The target is a sulfurtransferase from Halalkalibacter akibai.

Target sequence: MPVNGINYFDLESDQLRKEVVLVDVRDYNGATKLPVEGVIHLPFAYIKRHFREIKSKEVVLVVSDPILLNLSVRFLRRKGFHVIGCYRPDHLVIQESEVKQVKA

Starting minibinder: MSKANALSMMRGIERELRYWEAGDPAGDPLKEIRQYEEVAREHARSSDPEVRARARRALARIERVRRLYEGQ

In silico complex, binder last:
């Protein structure tokens, strides 16, 4: 169940528009060990209950892996969100050049 | 981690713990409670006194929730 139309961002070098909300769907332990600033923390385990806290339709997701990405994108798109892309902080070393290419 | 980010995380943990105390968990309480305890213990060692206080409050609530669910 792959998802389409997802750009990989590098939040160290990429700028997001003011309207875009950064949603961290990782478990809290991962978010504590490798924190990302400026996020709404909504672990996927309880996103069904709290997704209305996301006050913009445009979202970039912070994820730990492709499975979490696919699940989160599918859920949020079904709720009417425009998921523009994602950021994988634990993949920066390997995928830095790829993230730069997918930002438009 | 910034103070604001840490406080936001502690607020999120405490919010979900209140649902668990009410018997309405979103996920697997025994799996999630271990991670919440690890996170709260880390923040209880913060240099910021407000972060420490919130983390200790979360740990106290975690203990209450643990008693509710480990009796299953």
């Amino acid at each position: 169940m792959p998802v389409n139309g997802i750009n990989y961002f590098d939040l160290e070098s990429d700028q997001l528009r003011k309207e875009v909300v950064l949603v961290d769907v990782r478990d809290y332990n991962g978010a504590t060990k490798l924190p990302v600033e400026g996020v709404i923390h909504l672990p996927f385990a309880y996103i069904k209950r709290h997704f209305r806290e996301i006050k913009s339709k445009e979202v970039v997701l912070v994820v730990s892996d492709p499975i979490l990405l696919n699940l989160s994108v599918r859920f949020l798109r079904r709720k009417g969100f425009h998921v523009i892309g994602c950021y994988r902080p634990d993949h920066l070393v390997i995928q830095e050049s790829e993230v730069k290419q997918v930002k438009a | 981690m910034s103070k604001a980010n840490a406080l936001s995380m502690m607020r999120g943990i405490e919010r979900e713990l209140r649902y668990w105390e009410a018997g309405d968990p979103a996920g697997d309480p025994l799996k999630e409670i271990r991670q919440y305890e690890e996170v709260a213990r880390e923040h209880a060692r913060s240099s910021d006194p407000e972060v420490r206080a919130r983390a200790r409050r979360a740990l106290a609530r975690i203990e209450r929730v643990r008693r509710l669910y480990e009796g299953q």

All structures and binding effects described here are computed predictions, and none has been measured.

Y36W replaces a tyrosine on the binder's second helix that rests against target Y28. If this replacement is introduced, binding is predicted to improve greatly. W36 lies against target Y46 and hydrogen-bonds to it, and binder E32 takes over from A26 as another partner of that ring. The indole probably suits the site because it combines a broad aromatic face with a hydrogen-bond donor. This mutant becomes the current lead.

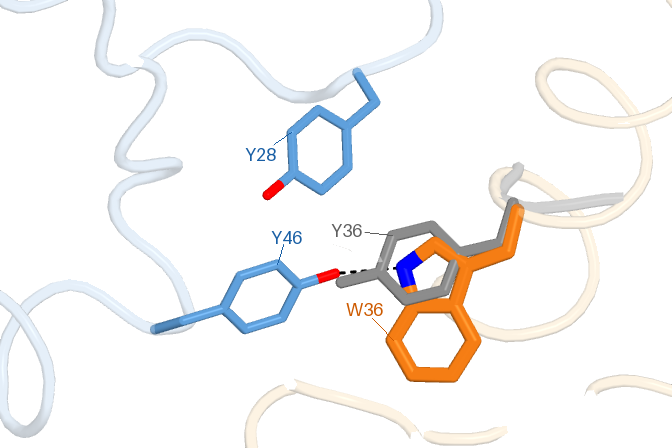
Y36W is shown with target Y28 and Y46, the old side chain in gray, the new one in orange and target residues in blue. Dashes in these pictures mark polar contacts in a single prediction; a bond that most other predictions lack is treated as absent in the text.

G12Y/P25E/W36L alters a glycine that grazes target Y28, a loop proline at the edge of target R49, and the tryptophan bonded to target Y46. Under these replacements, predicted affinity falls steeply. The mutant cannot be placed reliably on the target. Leucine cannot supply the indole's hydrogen bond, and a tyrosine at 12 may crowd the interface, but the effects are not separable.

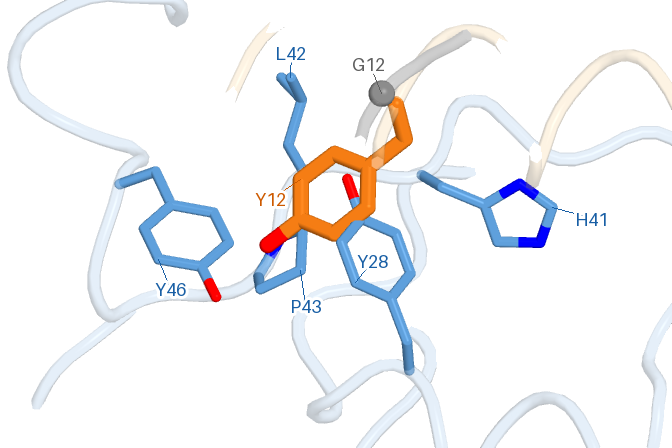
G12Y is shown with target Y28, H41, L42, P43 and Y46, with the mutant laid onto the earlier design's pose.

In W20M/Q35D/V39M, binder W20 only brushes target R49, while Q35 hydrogen-bonds to the backbone of target Y28 and N29 and binder V39 sits against both residues. This is probably a much worse binder. M20 has no lasting contact, D35 hardly reaches N29, and M39 lies against target Y28 and T32. The bond from W36 to target Y46 and the salt bridge from D24 to target R49 also disappear. Aspartate is shorter than glutamine and lacks its amide donor, which may explain part of the loss.

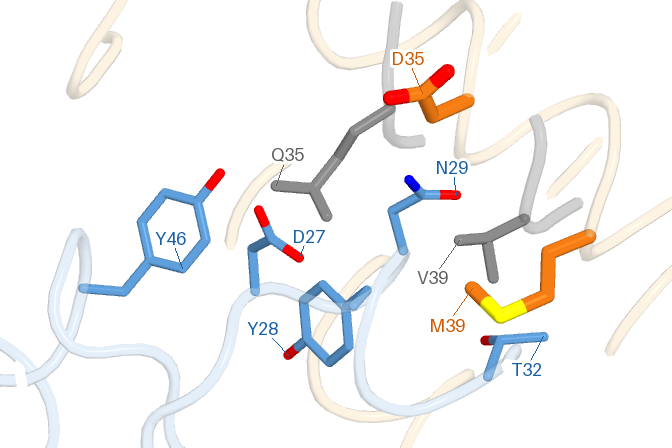
Q35D and V39M are shown with target D27, Y28, N29, T32 and Y46.

M1Q/E16M/W36F changes the terminal methionine, which touches target T32 and P35, and two partners of target Y46. One of these, E16, also forms a salt bridge with target R49 and a hydrogen bond with H50. In short, much worse binding is likely. No dependable model of the complex emerges. Removing both the carboxylate and the indole donor is a plausible cause.

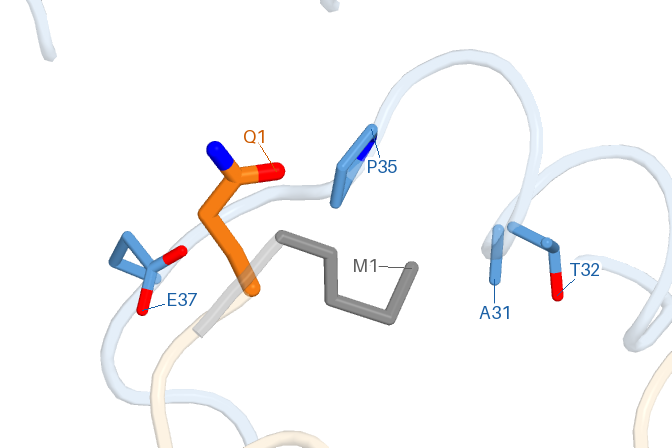
M1Q is shown with target A31, T32, P35 and E37.

R15F/E16S/E42G removes the binder's salt bridges to target E53 and R49, along with a glutamate that leans on target T32. Once these replacements are made, the binder is expected to grip far more loosely than the current lead. Its position on the target is uncertain. Lost charge pairing could be responsible, as could a helix destabilized by glycine.

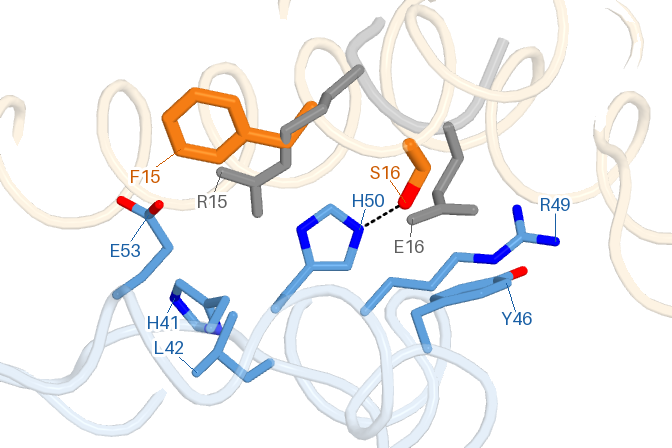
R15F and E16S are shown with target H41, L42, Y46, R49, H50 and E53.

I13F enlarges a side chain on the first helix that lies against target Y28. With it, binding is predicted to weaken greatly. F13 still meets Y28, while binder R15 stays near target E53 but loses the salt bridge. The rigid ring may shift the helix, although the contacts do little to explain so large a drop.

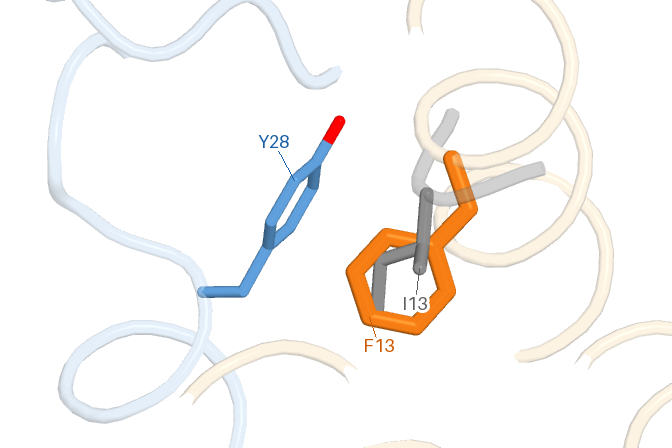
I13F is shown with target Y28.

S8N/W20Y/I62L involves a serine at the fringe of target H41, the tryptophan near target R49, and a third-helix residue with no lasting target contact. Predicted affinity moves downward. None of the new side chains engages the target appreciably, and the hydrogen bonds from N5 to target H41 and from W36 to target Y46 are lost. The effect appears indirect and cannot be assigned to one replacement.

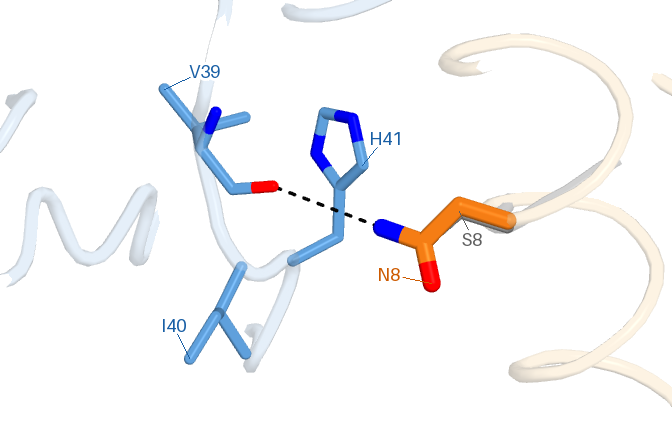
S8N is shown with target V39, I40 and H41.

N5T/S8N/M9F remodels the start of the first helix. There N5 hydrogen-bonds to target H41 and the V36 backbone, S8 skims H41, and M9 sits among target Y28, A31, T32 and H41. The prediction is a better binder. T5 bonds to target E37, N8 bonds to the backbone of target V39, and F9 keeps the methionine's neighbors. Further along, the G12 backbone and R15 gain bonds to target Y28, and R15 also reaches the target H41 backbone. A flat ring may fill this partly aromatic patch better, but the gain belongs to the replacements as a group. All three are carried forward in the new lead.

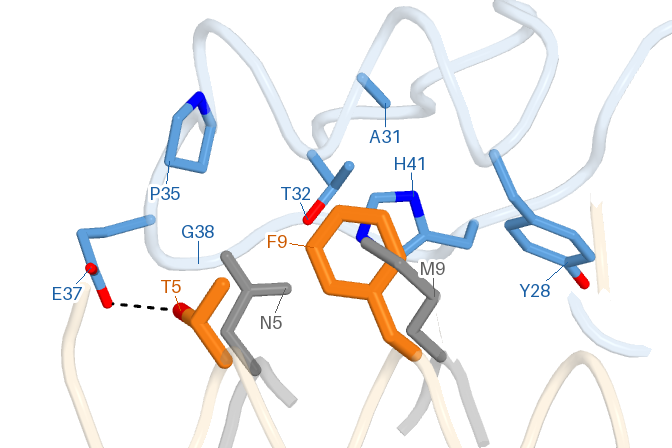
M9F and N5T are shown with target Y28, A31, T32, P35, E37, G38 and H41.

V39F replaces the binder valine nestled against target Y28, N29 and T32. The likely result is much worse binding. F39 retains only T32, and the bonds that G12 and R15 had gained are lost as other binder residues take up contact with Y28. The ring seems too large for the valine's place and probably disturbs the fit around that tyrosine.

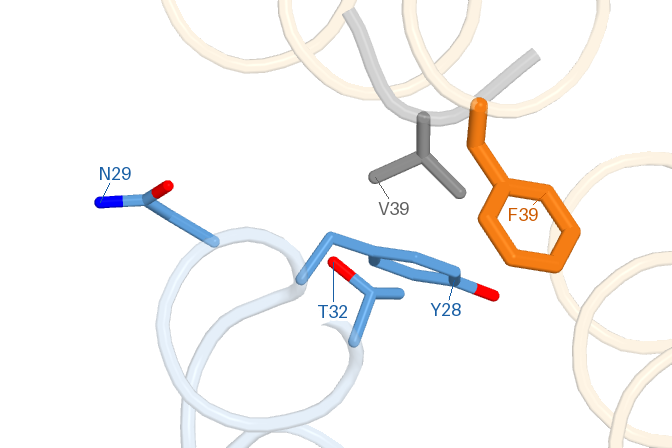
V39F is shown with target Y28, N29 and T32.

E38R reverses a charge on the second helix, just within reach of target N29 and K33. Once it is made, the binder is predicted to hold the target more loosely than the current lead does. R38 settles against N29, while binder V39 loses touch with that residue. The arginine may compete for this space, and it puts positive charge near a target lysine.

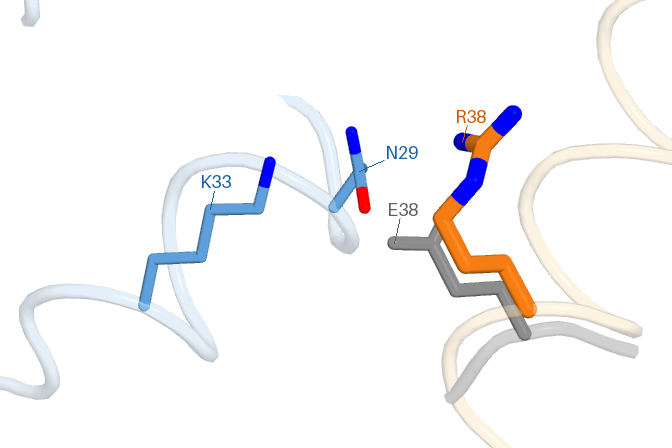
E38R is shown with target N29 and K33.

I13F/A26L/E38R combines the replacements beside target Y28 and N29 with one at a loop alanine that skirts target A45, Y46 and R49. If these are introduced, modelled binding weakens sharply. L26 reaches target K48 and R49, and F13 stays against Y28, but R15 loses its links to target Y28 and E53. I13F and E38R were each unfavorable alone, and the added loop contact evidently does not compensate.

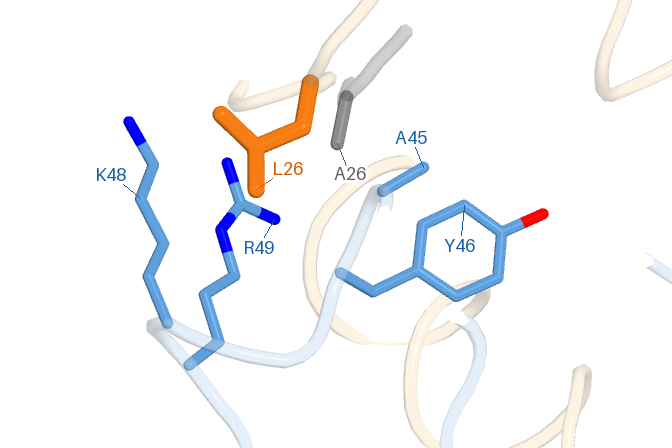
A26L is shown with target A45, Y46, K48 and R49.

W20M/E38R/V39F changes the binder's marginal contacts near target R49, N29 and K33, together with the valine against target Y28, N29 and T32. Computed affinity drops a long way. R38 now hydrogen-bonds to N29, but F39 again touches only T32, and G12 and R15 lose their bonds to Y28. The resemblance to V39F alone suggests the same crowding.

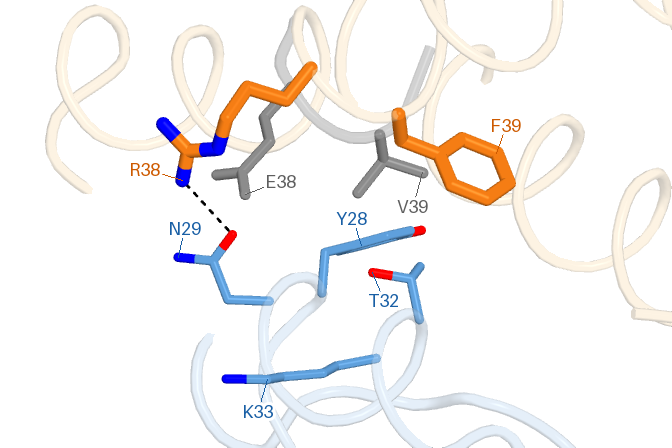
V39F and E38R are shown with target Y28, N29, T32 and K33.

R15W replaces an arginine that bonds to target Y28 and the H41 backbone, lies along H50 and pairs with E53. This mutant is probably a worse binder. W15 keeps contact with H50 and E53 but makes none of the polar links, and binder V39 parts from target N29. Either the missing bonds or the bulk of the indole could account for this.

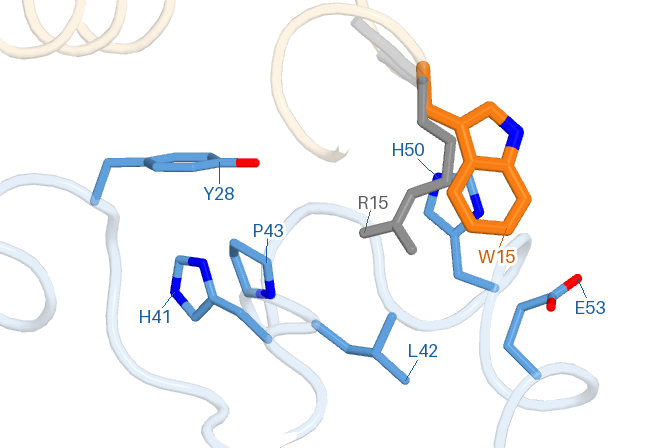
R15W is shown with target Y28, H41, L42, P43, H50 and E53.

I13F/Q35G/A53R alters the isoleucine against target Y28, the glutamine bonded to the target backbone at Y28 and N29, and an alanine with no steady target partner. The forecast is much worse binding. The model finds no convincing arrangement for the complex. I13F was already costly alone, and glycine would remove the amide and may loosen the second helix.

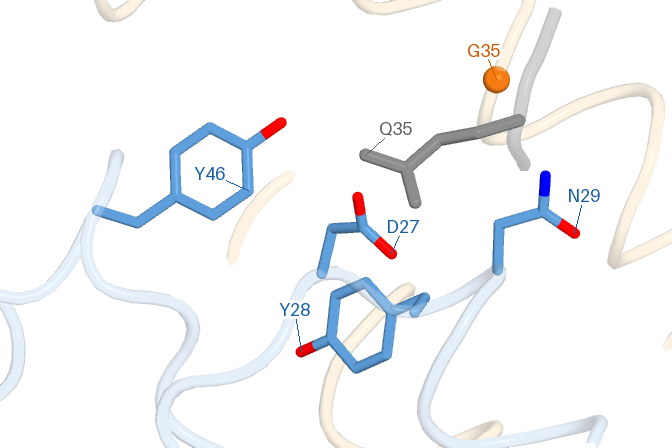
Q35G is shown with target D27, Y28, N29 and Y46.

E42N replaces a glutamate that only grazes target T32 in the current lead. Afterward, the binder is expected to grip about as tightly as before. N42 makes no persistent contact, so this rim position probably contributes little. The lead keeps E42.

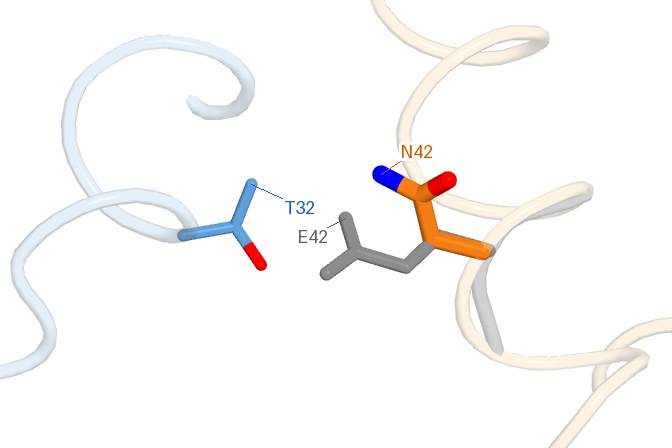
E42N is shown with target T32.

R15T puts a short side chain in place of the arginine that spans target Y28, H41, H50 and E53. If it is introduced, predicted binding stays about the same. T15 scarcely reaches H50, and binder N8 and G12 also lose their hydrogen bonds to the target. The arginine's network thus seems worth less than it looks, perhaps because ordering and desolvating a long charged chain offsets the gain. The lead is unchanged.

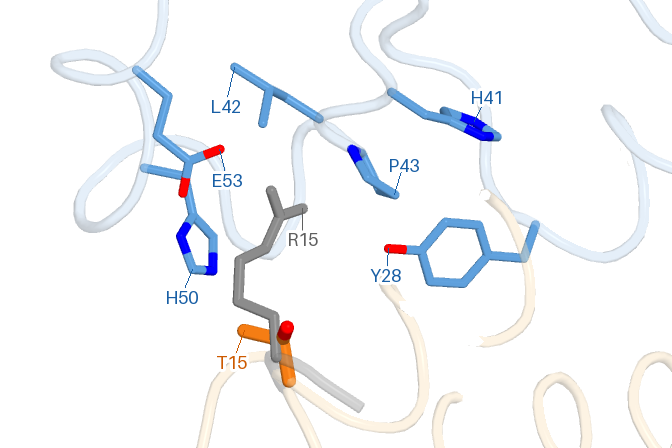
R15T is shown with target Y28, H41, L42, P43, H50 and E53.

R15V removes the same arginine contacts, this time with a nonpolar side chain. Predicted affinity hardly moves. V15 only brushes target H50, and the bond from G12 to target Y28 is lost. Since both small residues are tolerated, the cost of tryptophan more likely came from bulk than from missing bonds. The lead keeps R15.

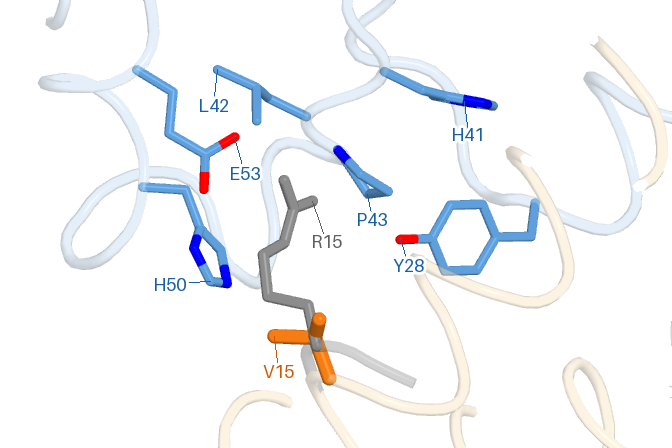
R15V is shown with target Y28, H41, L42, P43, H50 and E53.

A6V/W20M/E38R changes an alanine with no regular target contact and the peripheral residues near target R49, N29 and K33. This is probably a far worse binder. No reliable binding mode is found. E38R may contribute, but the slight contacts of these positions do not explain the size of the loss.

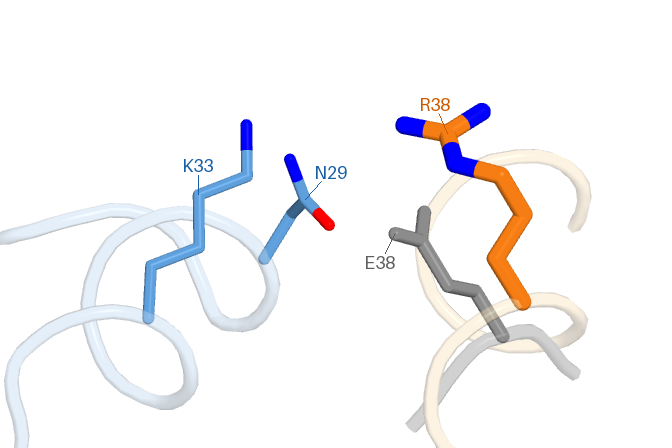
E38R is shown with target N29 and K33.

F9Q puts a polar side chain in place of the ring seated among target Y28, A31, T32 and H41. Worse binding is likely. Q9 hydrogen-bonds to T32 and the A31 backbone, but it leaves H41, and R15 loses its bond to target Y28. With methionine and phenylalanine both covering the whole patch, nonpolar surface seems to matter more here than added hydrogen bonds.

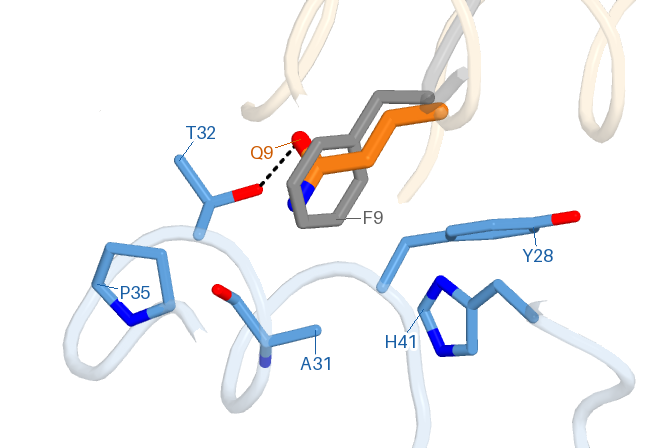
F9Q is shown with target Y28, A31, T32, P35 and H41.

The best design overall is N5T/S8N/M9F/Y36W, which has a confidently modelled interface and is predicted to bind far better than the starting minibinder.

Final sequence: MSKATALNFMRGIERELRYWEAGDPAGDPLKEIRQWEEVAREHARSSDPEVRARARRALARIERVRRLYEGQ

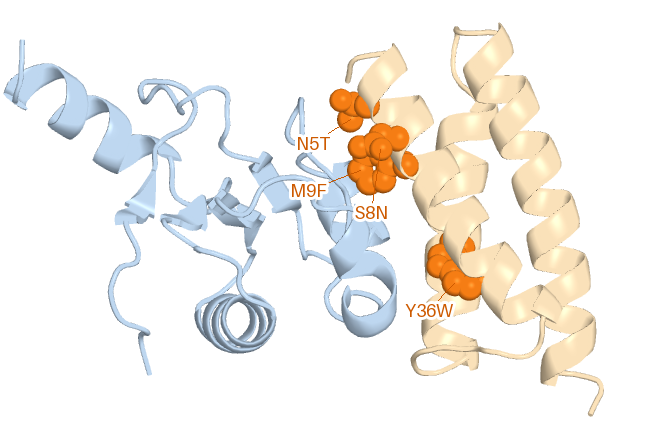
The whole final complex is shown with the target in pale blue, the binder in pale orange and the side chains that differ from the start as orange spheres.

The predictions favor a binder that fits closely around target Y28 and engages target Y46. Tryptophan at binder position 36, hydrogen-bonded to Y46, gives the clearest single gain. Position 9 favors a large nonpolar side chain such as phenylalanine, while positions 13 and 39 favor compact branched ones, isoleucine and valine.

Around this core, the favored design has T5 bonded to target E37, N8 and Q35 bonded to the target backbone, and E16 and D24 paired with target R49, although none of these was tested alone. G12, which lies close to target Y28, is also prudent to keep. Position 15 accepts arginine, threonine or valine, and position 42 accepts glutamate or asparagine. The predictions argue against phenylalanine at 13 or 39, tryptophan at 15, glutamine at 9 and arginine at 38, even where these make new contacts.